# Fitting a helical minibinder to ArsD

How can a binder cover greasy side chains while accommodating the charged and polar groups between them? That is the problem posed by this site on ArsD, the arsenical resistance operon trans-acting repressor from Bacilli, where leucine, isoleucine and methionine lie among lysines, acids and loop backbone.

Target sequence: MKSLVLFESEMCCGIKKTGAEVNKNLLYLSPTLQKIQRETNYEVERHSLTIEPNVFLENEEVKSLIDKNGISVLPITVVDGEVKKFGAYPSLKEFENFTGVNE

Starting minibinder, 92 residues: GFQELIDRFNELMERAEELIEDDEGDEDEVLRQIKATLQEALMVIFRYAILAEEEGGSPKLLRQLRALVRAFKAVAKRYRKKRAAIFARQNN

The predicted pose of the binder on its target:
Amino acid sequence: MKSLVLFESEMCCGIKKTGAEVNKNLLYLSPTLQKIQRETNYEVERHSLTIEPNVFLENEEVKSLIDKNGISVLPITVVDGEVKKFGAYPSLKEFENFTGVNE
Amino acid sequence: GFQELIDRFNELMERAEELIEDDEGDEDEVLRQIKATLQEALMVIFRYAILAEEEGGSPKLLRQLRALVRAFKAVAKRYRKKRAAIFARQNN
Repeated sequence: MKSLVLFESEMCCGIKKTGAEVNKNLLYLSPTLQKIQRETNYEVERHSLTIEPNVFLENEEVKSLIDKNGISVLPITVVDGEVKKFGAYPSLKEFENFTGVNE
Repeated sequence: GFQELIDRFNELMERAEELIEDDEGDEDEVLRQIKATLQEALMVIFRYAILAEEEGGSPKLLRQLRALVRAFKAVAKRYRKKRAAIFARQNN
């Protein structure tokens, strides 16, 4: 099974749209992940450190990145068990390259 | 150990709450300080989780971990509310 996993923290997210600025650079993220889930063989997972800290410990590379570099390495993107990007979310093009979505 | 991590976490939560209640300081600097304090608290939670796993992940340790997470989320929610209020006022 092909997998795309995002490891995230509470501090990765923009503020809510009502009464505040939304990080407009991230508006593509949820639709892109939904499209990947619908249109490819990838299973998409998202895990937040504040909700599921134990899931982060199950991936030794993710654990090591955080232990070595701190929380600032989040978000971390893991594709087919390999870390492909950290410190920022992938761009739309990067998601396309990782998964084949939109090809 | 565990108690030292809990004590540090509680200190960070107290610090964050004091900053959230600070209406006198520079708004941008106060928000940056709250964010940094919460990031440090997340690292303490992560270190607690590592130590709990090393000690076998007992139900008591996992309950304490969940308590730290609940406390963090409550303060983080207050931070987001303060940040939203500041951004709304600055953009009017």

Initially, binder helix 2 lies against target M11, L57, K63, I66, G70 and I71, while helix 3 meets target E10, I15 and T50. All structures and binding effects here are computed, not measured. Each design is compared with the baseline, the best design so far, and substitutions carry forward only where stated.

## N91H

What does histidine do in place of binder N91, a helix 3 residue with no lasting target contact?

Prediction: Modelled affinity is about the same. H91 also stays clear of the target.

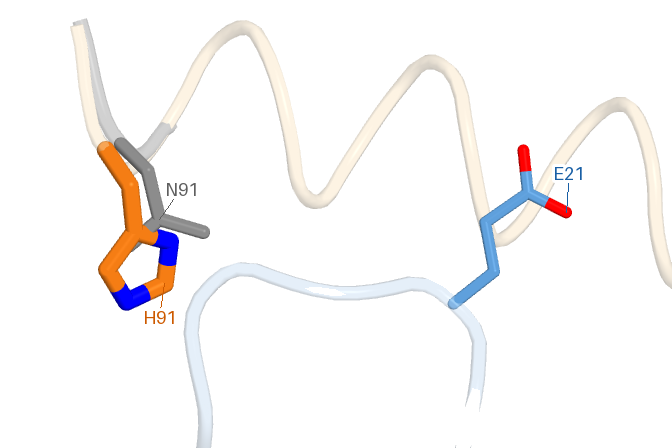
N91H near target E21, with the old side chain gray, the new one orange and target residues blue. Here and below, any dashes link polar atoms that lie close in one sampled model; the text goes by what most predictions agree on, which may be fewer bonds.

## N91R

What if the same unengaged N91 becomes a longer, charged arginine?

Prediction: The calculation has no clear preference. R91 grazes target K17, T18 and G19. Elsewhere, binder D28 forms a salt bridge with target K17, and binder F46 and F87 meet target D67 and K16, respectively, without evident benefit.

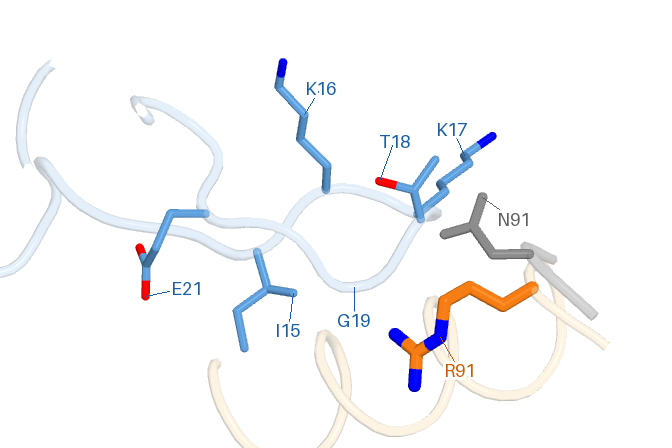
N91R with target I15 through G19 and E21.

## V69E

Binder V69, in helix 3, rests against target T50. How does glutamate fare there?

Prediction: The substitution is disfavored by the calculation. The binder can no longer be placed reliably, so its contacts are unknown. A longer, charged side chain probably fits poorly where valine sat close to the target loop.

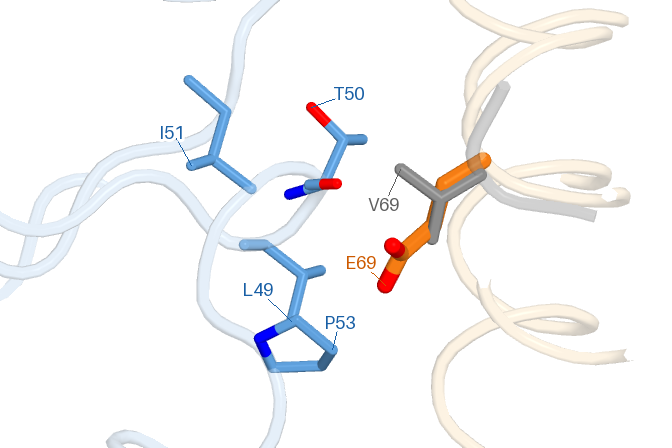
V69E with target L49, T50, I51 and P53.

## A84F

Binder A84, in helix 3, makes no consistent target contact. What follows from enlarging it to phenylalanine?

Prediction: Expected affinity hardly moves. The ring finds no steady partner either.

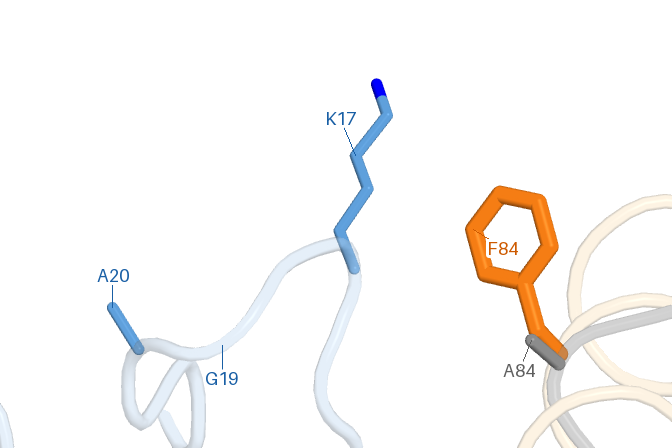
A84F with target K17, G19 and A20.

## Q39N and F46W

In binder helix 2, Q39 touches target M11, and F46 lies against target L57, K63 and I66. What happens with asparagine and tryptophan, respectively?

Prediction: Computed affinity is higher, and both substitutions enter the baseline. N39 now meets target I71. W46 keeps the old ring's partners, adds target L49 and F56, and hydrogen-bonds to target D67. Indole plausibly suits this patch because it offers a broader nonpolar face together with an NH donor. Neither substitution is tested alone, however, so the gain belongs to the pair.

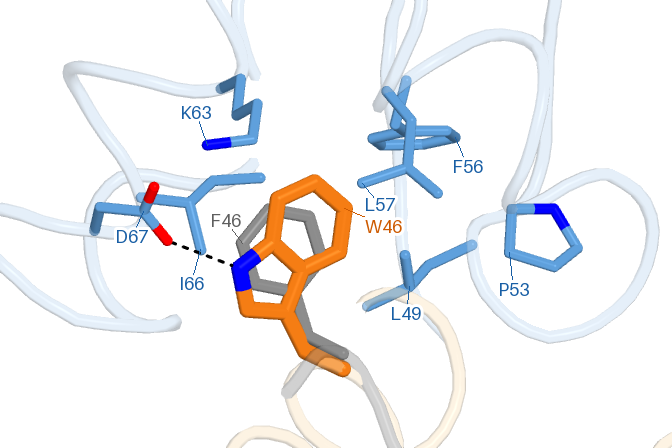
F46W with target L49, P53, F56, L57, K63, I66 and D67.

## V69A

Binder V69 still sits against target T50. What if it shrinks to alanine?

Prediction: This design comes out far ahead in the calculation and becomes the baseline. A69 retains the contact, and binder K73 regains its starting contact with target T50. Given the setback with glutamate, space seems tight here: a lone methyl group may let helix 3 settle against the loop more comfortably than branched valine does. Alanine also generally favors helices.

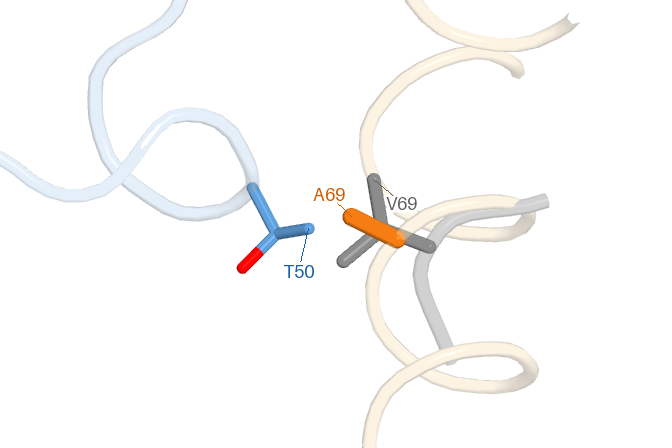
V69A with target T50.

## F87L

Binder F87, in helix 3, has no persistent target partner in this baseline. Does leucine change anything?

Prediction: The design scores level with the baseline. L87 only brushes target T18.

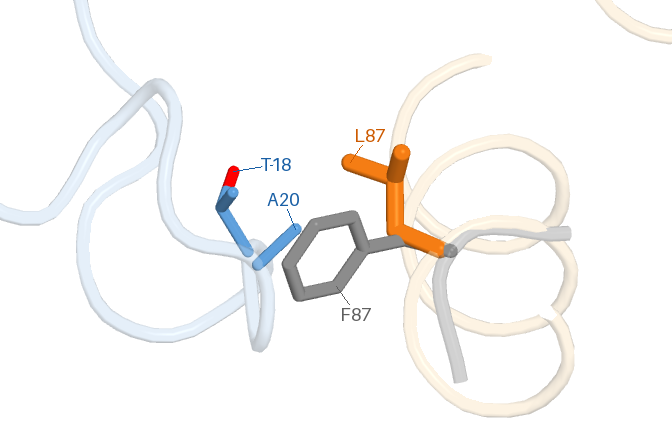
F87L with target T18 and A20.

## R80D

Binder R80, in helix 3, starts out salt-bridged to target E10 but now only skims it. What does reversing its charge with aspartate do?

Prediction: The reversal is expected to be harmless. D80 lightly touches target I15, and binder K73 loses target T50. The original salt bridge apparently matters little in this baseline.

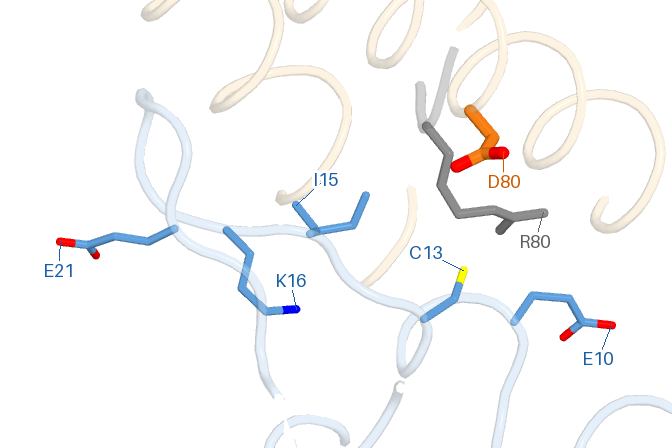
R80D with target E10, C13, I15, K16 and E21.

## K73R

Binder K73, in helix 3, lies against target E10 and T50. How does arginine compare?

Prediction: The calculation favors arginine, which joins the baseline. R73 keeps both partners, reaches target I51 and hydrogen-bonds to the backbone of target T50. Meanwhile, binder L42 trades target M11 for L49. Since the charge is unchanged, the gain probably reflects the reach and hydrogen-bonding geometry of the guanidinium group.

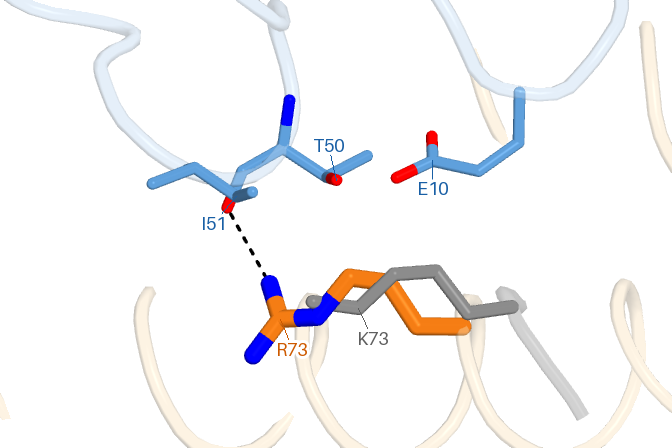
K73R with target E10, T50 and I51.

## L61G and F87E

In binder helix 3, L61 lacks a steady target contact, while F87 now rests on target I15. What if they become glycine and glutamate?

Prediction: Modelled affinity is essentially unchanged. G61 remains unengaged and E87 just grazes target I15, suggesting that the ring's contact is dispensable.

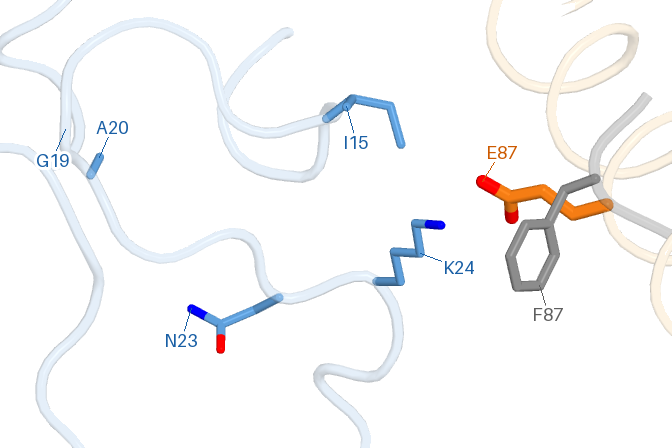
F87E with target I15, G19, A20, N23 and K24.

## M43Q and F87E

Binder M43, in helix 2, covers target G70 and I71, and binder F87 touches target I15. How do glutamine and glutamate fare in their places?

Prediction: The pair comes out even with the baseline. Q43 stays against target G70 and hydrogen-bonds to the target I71 backbone, while E87 has no stable partner. Binder I50 gains target L57 and K63, and binder E53 forms a salt bridge with that lysine. These extra contacts bring no clear advantage.

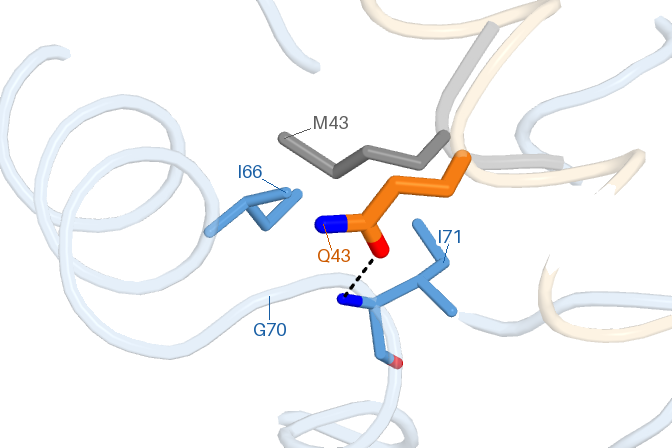
M43Q with target I66, G70 and I71.

## E55A

Binder E55, in helix 2, has no regular target contact. What does trimming it to alanine do?

Prediction: The computed effect is negligible, as fits a position away from the interface. A55 is equally unengaged, although binder F87 loses target I15.

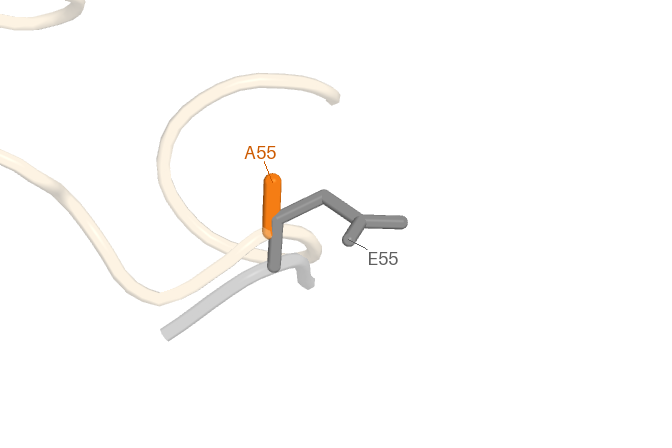
E55A, with no target residue near enough to draw.

## M43Q

What if binder M43, lying on target G70 and I71, becomes glutamine on its own?

Prediction: The design scores neither clearly above nor below the baseline. Q43 touches target I71 and hydrogen-bonds to its backbone, and the added contacts of binder I50 and E53 recur. The new bonds may merely repay the cost of taking polar groups out of water.

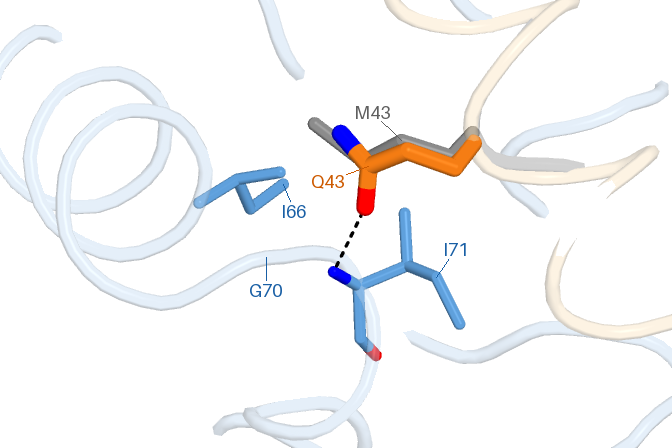
M43Q beside target I66, G70 and I71.

## K35Y and M43Q

Binder K35, in helix 2, leans on target M11. What does tyrosine do there, alongside glutamine replacing binder M43 at target G70 and I71?

Prediction: Expected affinity stays much the same. Y35 spans target M11 and G14, while binder F87 loses target I15. Binder Q43, I50 and E53 behave as with M43Q alone, so the tyrosine seems to add little.

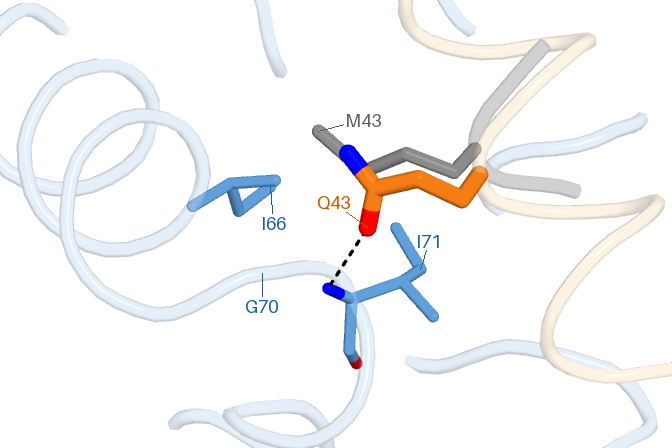
M43Q near target I66, G70 and I71.

## F87E

What happens when glutamate for binder F87, which rests on target I15, is the only substitution?

Prediction: It is computed to be harmless. E87 sits near the like-charged target E21, binder F72 loses target E10, and binder R83 loses its hydrogen bond to the target C13 backbone. The contacts do not explain this tolerance.

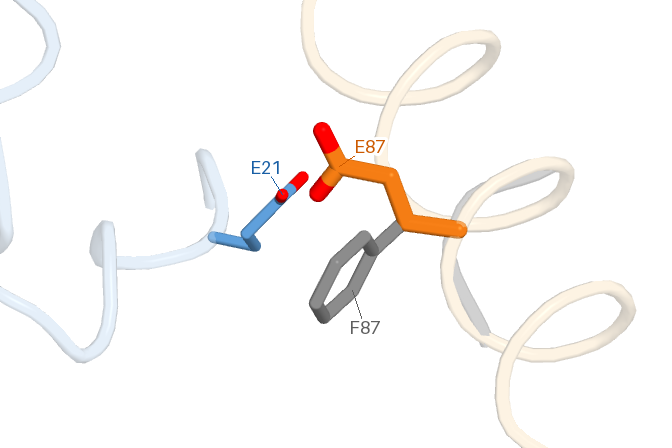
F87E near target E21, with the old binder overlaid on the new pose.

## R83W

Binder R83, in helix 3, touches target I15 and hydrogen-bonds to the target C13 backbone. How does tryptophan compare?

Prediction: The calculation rates them about equally. W83 keeps target I15 without the hydrogen bond, and binder F87 slips off that isoleucine. The bond appears inessential.

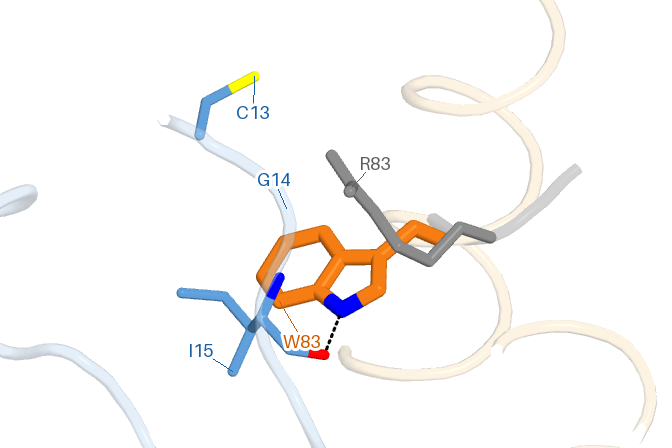
R83W with target C13, G14 and I15.

## A49L

Binder A49, in helix 2, only just reaches target P53 and L57. What does the bulkier leucine do?

Prediction: Modelled affinity holds steady. L49 of the binder settles against both residues, and binder I50 meets target K63. There seems to be room here, but little reward for filling it.

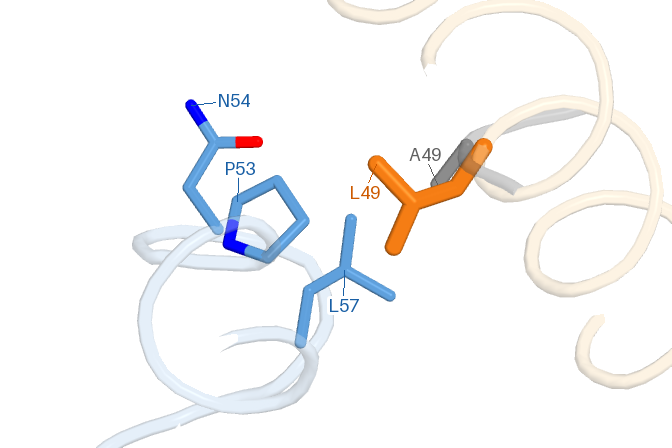
A49L with target P53, N54 and L57.

## D28N and M43Q

In binder helix 2, D28 forms a salt bridge with target K17, and M43 covers target G70 and I71. What if they become asparagine and glutamine?

Prediction: The design roughly ties with the baseline. N28 has no lasting contact, while binder Q43, I50 and E53 repeat their M43Q pattern. Because M43Q alone is also neutral, the lost salt bridge probably contributes little.

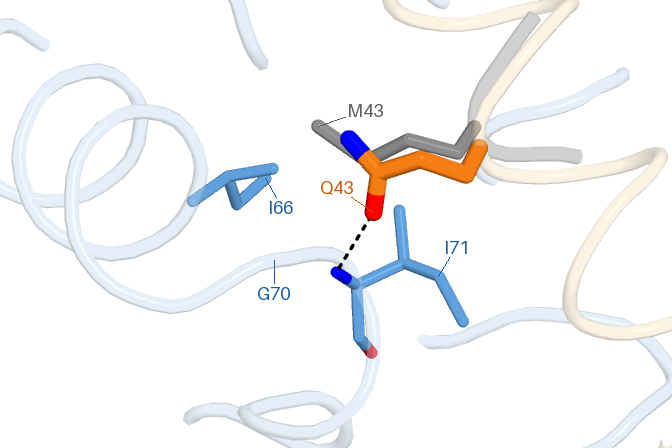
M43Q alongside target I66, G70 and I71.

## What does ArsD want from a binder?

The best design overall carries Q39N, F46W, V69A and K73R. Its predicted affinity is far higher than the starting design's, and its interface is modelled with confidence.

Final sequence: GFQELIDRFNELMERAEELIEDDEGDEDEVLRQIKATLNEALMVIWRYAILAEEEGGSPKLLRQLRALARAFRAVAKRYRKKRAAIFARQNN

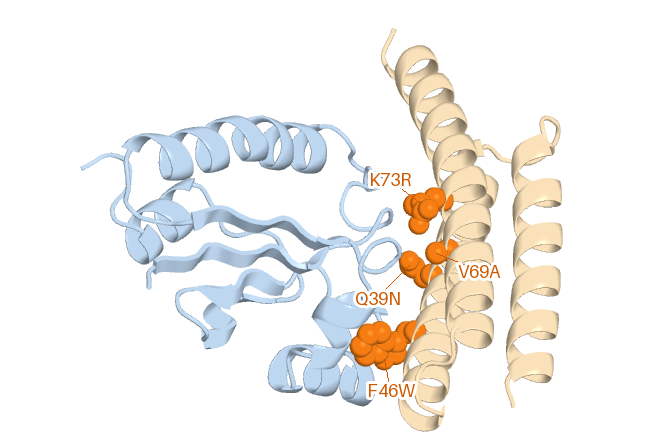
The final complex, with the target pale blue, the binder pale orange and side chains that differ from the start as orange spheres.

On binder helix 2, the predictions favor a large aromatic with a hydrogen-bond donor at position 46, covering the target patch around L49, F56, L57 and I66 while reaching D67. That preference is seen only together with binder N39. Nonpolar binder L38, L42 and F72 add coverage of target M11, L49 and I71, though their importance is untested.

On helix 3, the calculation favors a close fit around target T50: small alanine at binder position 69, and arginine at 73 to bond with the loop backbone. Glutamate at 69 is the substitution to avoid, and even valine appears too bulky.

Binder position 43 accepts methionine or glutamine. Extra bulk at 35 or 49, and the substitutions tried from position 80 onward, bring no clear predicted gain. The predictions thus favor fit at the target's hydrophobic patch and T50 loop over simply adding contacts around them.